Scientist: The target is a SnoaL-like domain-containing protein: MVSQKVIRAAIEAYFSANNALDVEGFVNAFAPDASMYNVAEISPITGHEAIRQVARQMLLPCEETAVTMDKIFITGNGAAIFYSGHLTAKNGRTAQVEGIDVFEVNDEGKIQSIRLYFGPNPAVAALYEEAAK

The starting design is a 90-residue minibinder: SDFDVDLDLDTDDETVKSFLRLLRRALRKVLEDPSPSNFFFLSFIFQHLRQYVDQLEENNEGFDPEEFERFEEFFEEFEAELKEYKRENS

Predicted structure:
């Protein structure tokens, strides 16, 4: 059983690495066998290598990511975070972003799973379309 | 592996056009390399497009009912094909 302080620290490591555009720091926040979900039955990925490649796809096109945890709710080994902020792509395009991330943290203080919940964001198309060259 | 969905949908909405272009590129990457990360990104873009079109329908903006029906059929077909393709290539 892990403390709320340990759970909060694990999630802070995830967002700090994201905001630093730090691919290896992002990967290291996860357990070696952790899973990420964005569309339940289509997209779950597992393991550091798959997570690294997702982080590269999402972060490398960016020049800046500035995301804050606006609300955090911790129950048991899990937490739900409402975040907001902005991304700036290397092509100069920006997107305001928000969503809810739902985490499970293991006994070693690493993220065991994350589920991504996000709404429609028209700016995302332009950000990644031009950055994906 | 058969991914046989027509992504050439007519629309005047510039955001939908942009999502469709990105979806085509992301799908091409999956067809070239069916890796977990390429599926993840394709699914991420698909979800954004679907939610955006659903929002237009809810707000009664920019699409007539026949257009919404075409997109709804597209989303159902795309999702079914993507699930099948991933299952065959995992």
């Amino acid at each position: 059983m892990v403390s709320q302080k340990v759970i909060r620290a694990a999630i802070e490591a995830y967002f700090s690495a994201n905001n630093a555009l730090d691919v290896e720091g992002f990967v290291n926040a996860f357990a070696p066998d952790a899973s990420m979900y964005n569309v339940a039955e289509i997209s779950p990925i597992t393991g550091h290598e798959a997570i690294r490649q997702v982080a590269r796809q999402m972060l490398l096109p960016c020049e800046e990511t500035a995301v804050t945890m606006d609300k955090i709710f911790i129950t048991g080994n899990g937490a739900a975070i409402f975040y907001s902020g902005h991304l700036t792509a290397k092509n100069g395009r920006t997107a305001q972003v928000e969503g809810i991330d739902v985490f499970e943290v293991n006994d070693e203080g690493k993220i065991q799973s994350i589920r991504l919940y996000f709404g429609p964001n028209p700016a995302v198309a332009a950000l990644y379309e031009e950055a994906a060259k | 592996s058969d991914f046989d969905v027509d992504l050439d949908l007519d629309t005047d909405d510039e955001t939908v056009k942009s999502f469709l272009r990105l979806l085509r590129r992301a799908l091409r990457k999956v067809l070239e390399d069916p890796s977990p990360s390429n599926f993840f990104f394709l699914s991420f873009i698909f979800q954004h497009l679907r939610q955006y079109v659903d929002q237009l329908e809810e707000n009664n903006e920019g699409f007539d009912p026949e257009e919404f029906e075409r997109f709804e059929e597209f989303f159902e077909e795309f999702e079914a094909e993507l699930k099948e393709y991933k299952r065959e290539n995992s």

Where do they meet?

Colleague: The structures are computer models, and the outcomes are predictions drawn from them, not measurements. The binder's second helix lies across a largely hydrophobic target surface that includes Met36, Ile45, Val54, Met58 and Phe118. Its first helix faces the target from Pro122 to Glu129, and its third reaches the target loop around Ile42. Each candidate carries swaps in the binder and is compared with the parent, the best design so far.

Scientist: What happens with isoleucine in place of Phe44 and phenylalanine in place of His48?

Colleague: Computed binding goes down. In the second helix, Phe44 touches the target's Met58, Phe118 and Val124, whereas the smaller isoleucine reaches only Phe118. Phe48 keeps histidine's packing but cannot hydrogen-bond to the backbone of target Asn121. Either loss could contribute.

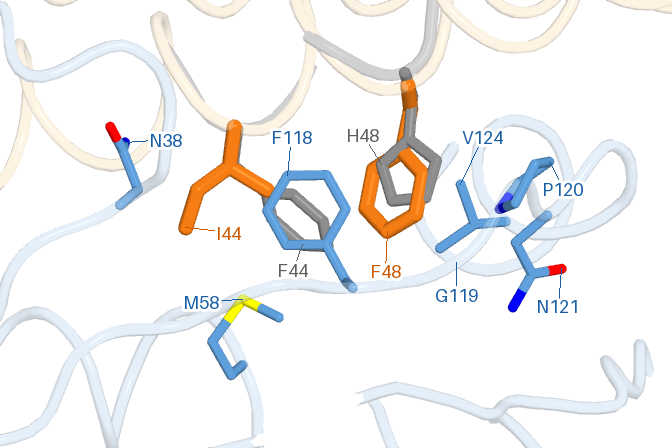
Isoleucine in place of Phe44 and phenylalanine in place of His48, with old side chains gray, new ones orange, and target residues including Met58, Phe118 and Asn121 blue. These views use one predicted model apiece and draw its polar contacts as dashes; the text goes by what most predictions agree on, which may be fewer bonds.

Scientist: And lysine in place of Leu22, with arginine in place of Lys29?

Colleague: That candidate ranks lower. In the first helix, position 22 trades packing against target Tyr128 for contact with Ala125 and a salt bridge to Glu129, while binder Ser18 loses its hydrogen bond to that glutamate. Position 29, previously unengaged, bonds to the backbone of target Ala132. The new polar contacts apparently do not repay what is lost.

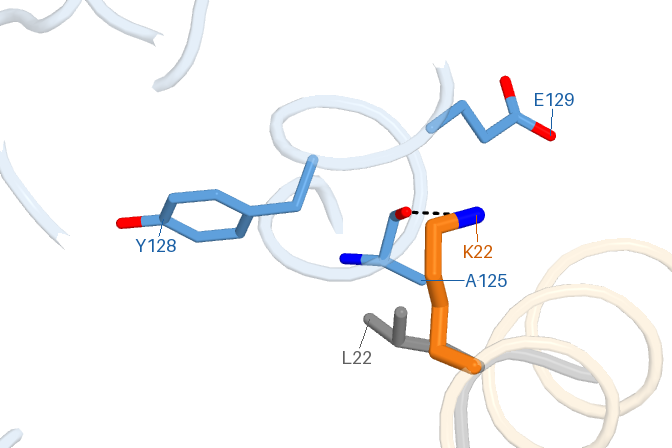
Lysine in place of Leu22, beside target Ala125, Tyr128 and Glu129.

Scientist: What about leucine in place of Phe19?

Colleague: Predicted affinity is about the same. This first-helix position lets go of target Pro122 but keeps Ala125, so a smaller hydrophobic side chain seems adequate. The parent stays.

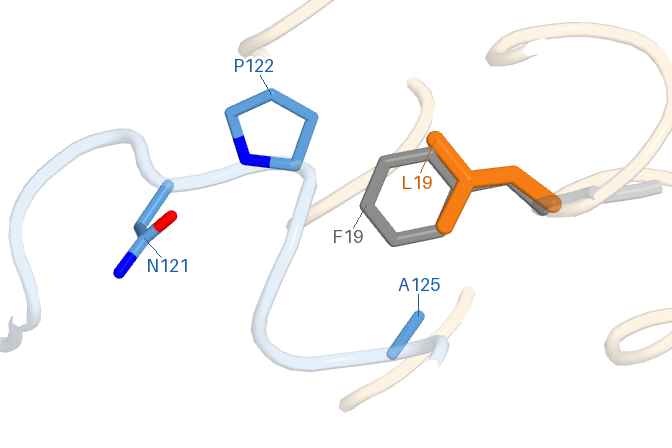
Leucine in place of Phe19, near target Pro122 and Ala125.

Scientist: How does valine in place of Phe40 fare?

Colleague: It is expected to reduce affinity. From the second helix, Phe40 nestles among the target's Met36, Asn38, Ile45, Val54 and Leu116, with a backbone hydrogen bond to that asparagine. Valine retains only Ile45 and Val54, probably because it is too short to fill the pocket.

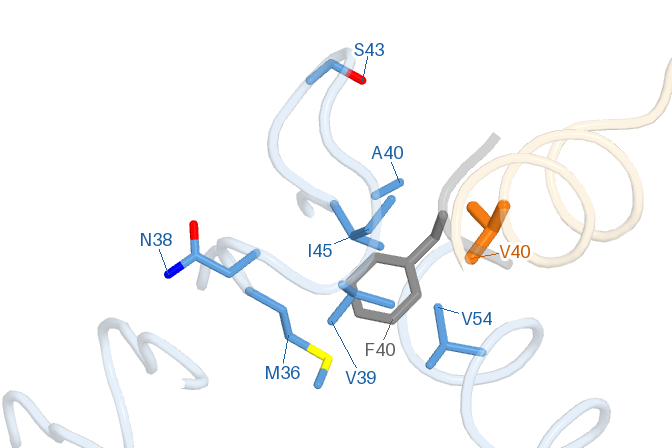
Valine in place of Phe40, with target Met36, Asn38, Ile45 and Val54.

Scientist: Suppose we have histidine in place of Leu22 and tyrosine in place of His48?

Colleague: The candidate ranks about level and is not kept. His22 leaves target Tyr128 for Ala125 and Glu129, hydrogen-bonding to the alanine's backbone. Tyr48 preserves the packing against target Phe118, Asn121 and Val124 but drops the bond to Asn121. Both swaps may be harmless, or they may offset each other.

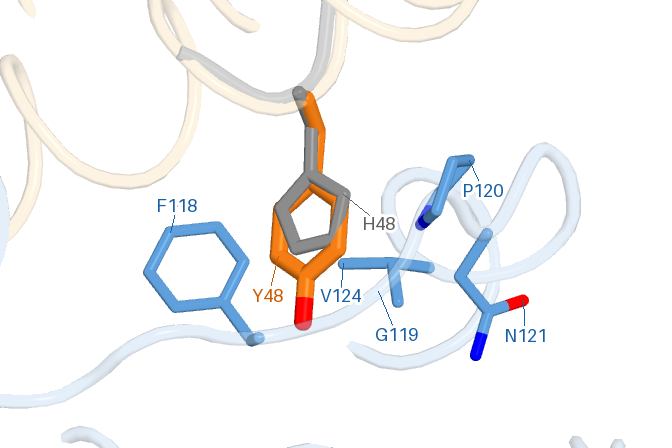
Tyrosine in place of His48, beside target Phe118, Asn121 and Val124.

Scientist: What does alanine in place of Ser37 do?

Colleague: Computed binding holds steady, and serine stays. Either residue rests against the target's Gln53 and Val54 from the second helix, suggesting that the hydroxyl adds little.

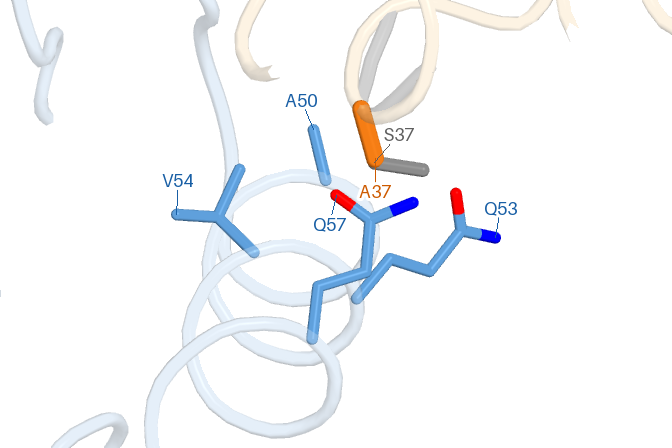
Alanine in place of Ser37, near target Gln53 and Val54.

Scientist: And asparagine in place of Ser43, with histidine in place of Lys86?

Colleague: Predicted affinity increases, making this the new parent. In the second helix, serine only grazes the target, while the longer asparagine meets target Ile42 and hydrogen-bonds to target Asn38. In the third helix, His86 gives up lysine's bond to the backbone of target Ile42 but lies against both that residue and target Ser43. A closer fit to this loop may explain the gain, though neither swap can be credited alone.

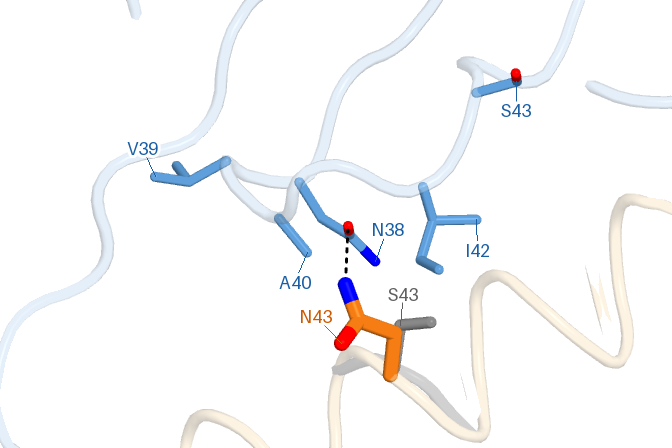
Asparagine in place of binder Ser43, with target Asn38, Ile42 and Ser43.

Scientist: On that parent, what about leucine in place of Phe40?

Colleague: Computed binding goes down. Leucine still touches the target's Asn38, Ile45 and Val54 but misses Met36 and Leu116, and binder positions 40 and 43 both lose their hydrogen bonds to target Asn38. Hydrophobicity alone seems insufficient without the ring's reach and shape.

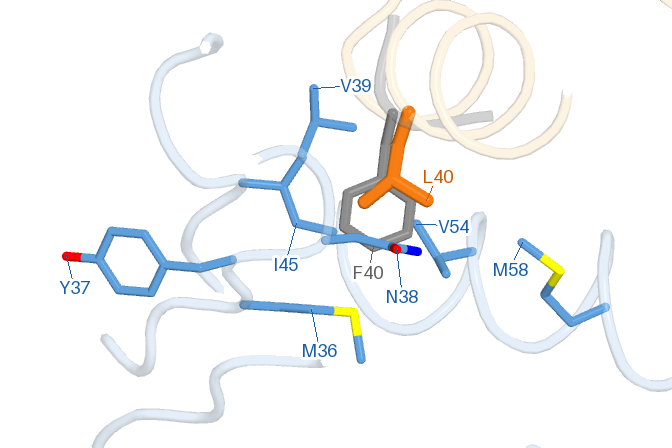
Leucine in place of Phe40, among target Met36, Asn38, Ile45 and Val54.

Scientist: What comes of phenylalanine in place of Pro36?

Colleague: It ranks lower. Proline, at the start of the second helix, sits against target Ile45, which the larger ring hardly brushes. Some contacts appear nearby, but binder Asn43 loses target Asn38 and binder Leu82 loses target Ile42. The swap may shift how the binder is seated.

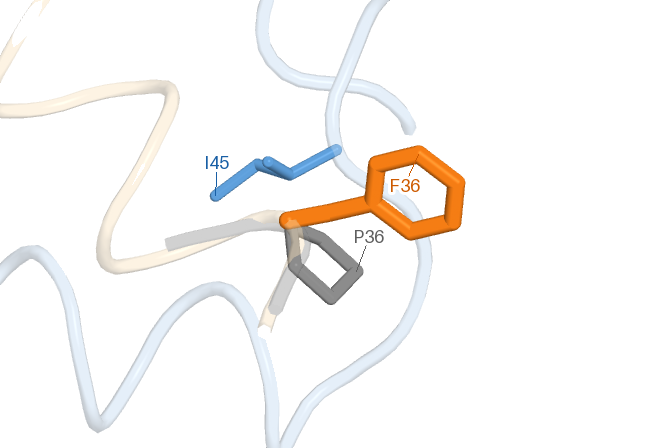
Phenylalanine in place of Pro36, beside target Ile45.

Scientist: How about phenylalanine in place of Leu22 and methionine in place of Phe40?

Colleague: Predicted affinity decreases sharply. The complex cannot be modeled reliably, so there are no new contacts to interpret. Added bulk near target Tyr128 and removal of the ring from the pocket are both possible causes.

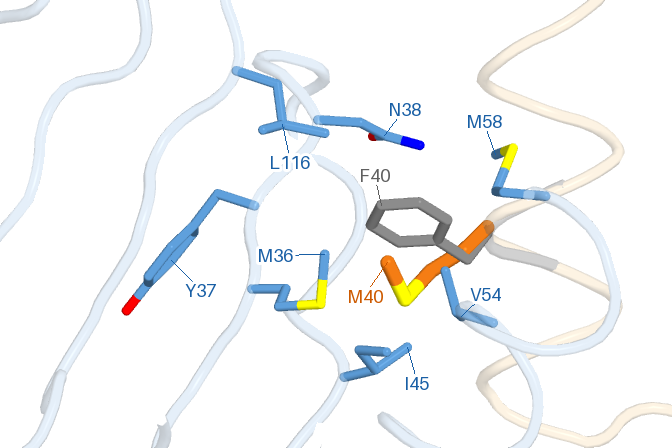
Methionine in place of Phe40, overlaid on the parent's pose near target Met36, Ile45 and Leu116.

Scientist: And aspartate in place of Phe40?

Colleague: This ranks far lower, with no trustworthy placement of the binder. The parent's ring sits among mostly nonpolar target side chains, where a short, charged carboxylate would presumably pay heavily for shedding water.

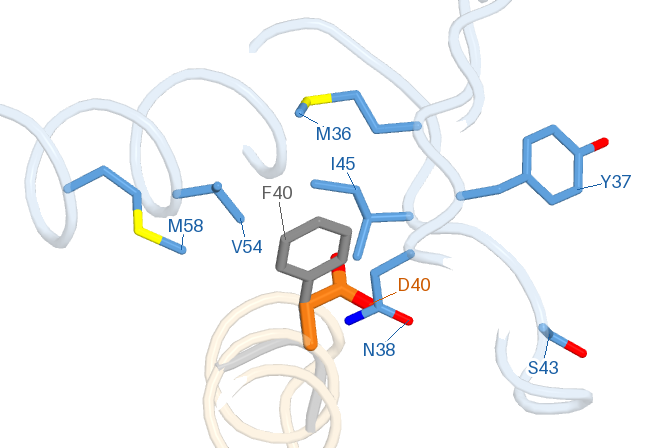
Aspartate in place of Phe40, superimposed on the parent's pose with target Met36, Ile45 and Val54.

Scientist: What happens with tryptophan in place of Phe41 and tyrosine in place of Phe44?

Colleague: Computed binding goes down steeply. In the parent's second helix, Phe41 meets target Gln57, Met58 and Tyr128, and Phe44 shares that methionine. A larger ring or an added hydroxyl might not fit there, but the candidate's position is too uncertain to say.

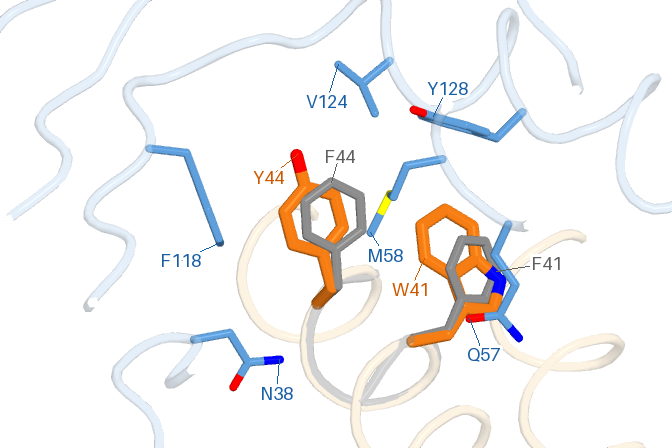
Tryptophan in place of Phe41 and tyrosine in place of Phe44, laid onto the parent's pose beside target Met58, Phe118 and Tyr128.

Scientist: What about tyrosine in place of Arg21?

Colleague: The ranking hardly moves, so arginine stays. Its salt bridge from the first helix to target Glu129 disappears, and tyrosine finds no lasting partner. That bridge appears dispensable here.

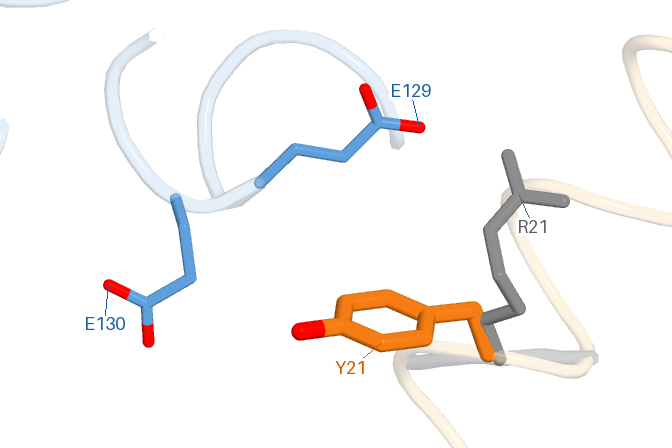
Tyrosine in place of Arg21, near target Glu129 and Glu130.

Scientist: And arginine in place of Ser18, with phenylalanine in place of His86?

Colleague: Expected affinity is essentially unchanged, and neither is kept. Arg18 replaces serine's hydrogen bond to target Glu129 with a salt bridge, but it also approaches target Arg93, so repulsion may cancel the attraction. Phe86 touches the same target loop residues as histidine.

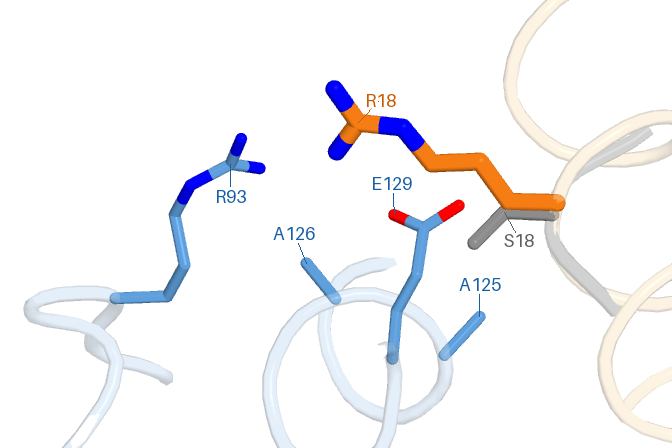
Arginine in place of Ser18, with target Arg93 and Glu129.

Scientist: How does tyrosine in place of Arg25 fare alongside methionine in place of Phe40?

Colleague: The pair is expected to reduce affinity greatly. Tyr25 keeps arginine's contact with target Ala132 and adds Ala131, but its first-helix neighbors Ser18 and Arg21 lose their polar links to target Glu129. Met40 holds only target Ile45 and Val54, as valine does. An underfilled pocket plausibly contributes, though the swaps cannot be separated.

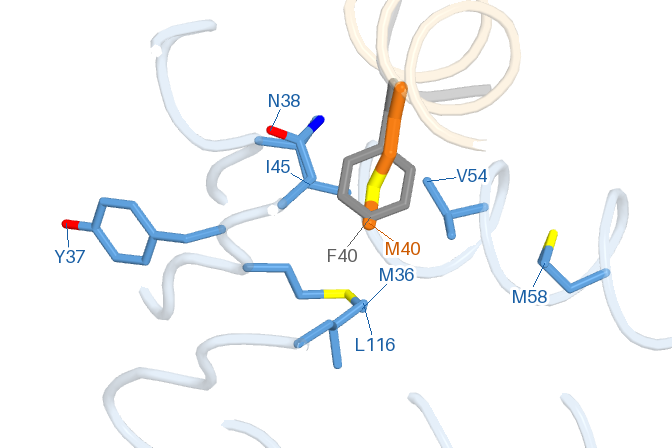
Methionine in place of Phe40, among target Met36, Ile45, Val54 and Leu116.

Scientist: What does valine in place of Leu22 do?

Colleague: Computed binding goes up, and this candidate becomes the parent. Valine keeps target Tyr128 while adding Ala125 and Glu129, whereas lysine and histidine reach those residues but lose the tyrosine. Binder Phe19 also gains target Val124, and binder Arg25 forms a salt bridge with target Glu130. The compact side chain may let the first helix settle closer. The gain comes even though binder Asn43 loses its hydrogen bond to target Asn38.

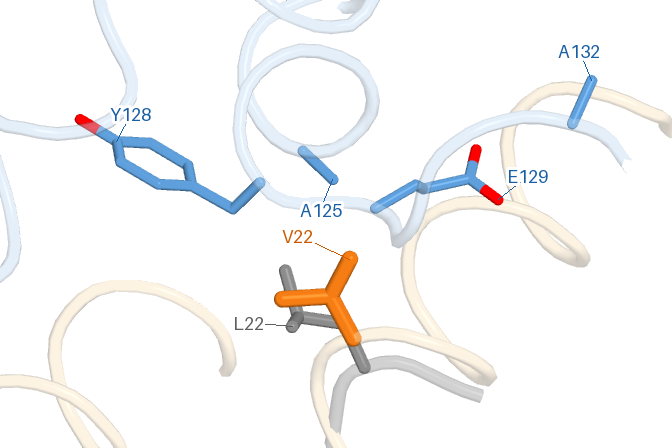
Valine in place of Leu22, beside target Ala125, Tyr128 and Glu129.

Scientist: And tyrosine in place of Phe40, with asparagine in place of Phe41?

Colleague: That candidate ranks much lower. Tyr40 stays in the pocket but loses target Leu116, target Met58 and the backbone hydrogen bond. Asn41 bonds to target Gln57 while abandoning Met58 and Tyr128. Binder Phe44 also loses target Met58, and binder Val22 loses target Tyr128. Together, the more polar side chains seem to break up a shared hydrophobic cluster.

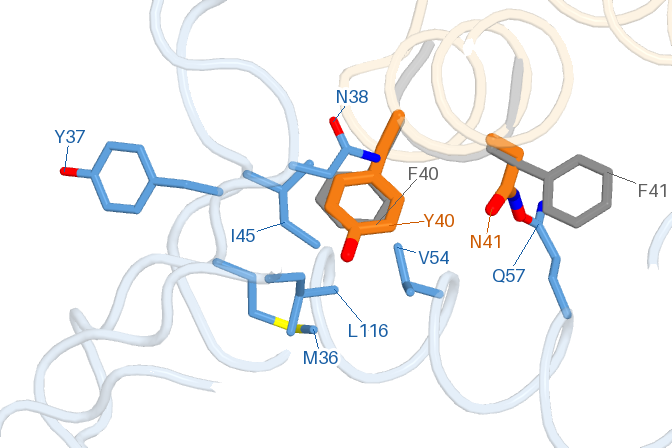
Tyrosine in place of Phe40 and asparagine in place of Phe41, with target Met36, Val54, Gln57 and Leu116.

Scientist: Which design ranks highest overall?

Colleague: The one with valine in place of Leu22, asparagine in place of Ser43 and histidine in place of Lys86. It ranks far higher than the start, and its interface is predicted with confidence.

Its sequence is: SDFDVDLDLDTDDETVKSFLRVLRRALRKVLEDPSPSNFFFLNFIFQHLRQYVDQLEENNEGFDPEEFERFEEFFEEFEAELKEYHRENS

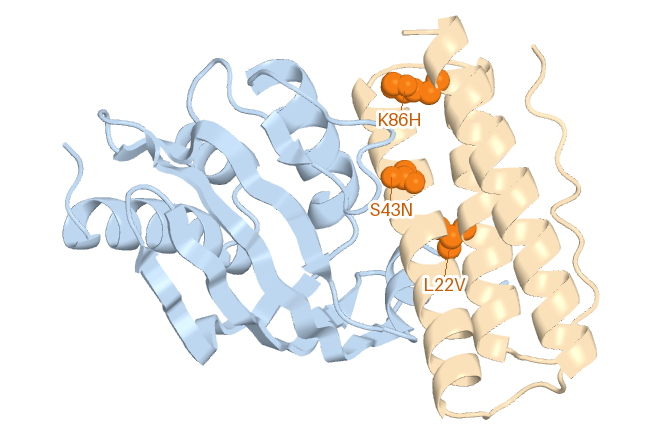
The final complex, with the target pale blue, the binder pale orange and side chains that differ from the start as orange spheres.

Scientist: So what does this target want from a binder?

Colleague: The predictions favor a nonpolar, aromatic center on the second helix. The clearest preference is phenylalanine at binder position 40, reaching target Met36 and Leu116. Binder Phe41 and Phe44, around target Met58, also look worth keeping, although that evidence comes from paired swaps.

Around this center, they favor compact, hydrophobic valine at position 22 against target Ala125 and Tyr128, and Asn43 together with His86 near the target's Ile42 loop. Binder positions 19, 21 and 37 each tolerate a substitution, as do 18 and 86 together.

They disfavor smaller or charged residues at 40, a bulky ring at 36, and combinations that make the central phenylalanines larger or more polar. In these models, a new hydrogen bond or salt bridge is no dependable substitute for well-fitted hydrophobic packing.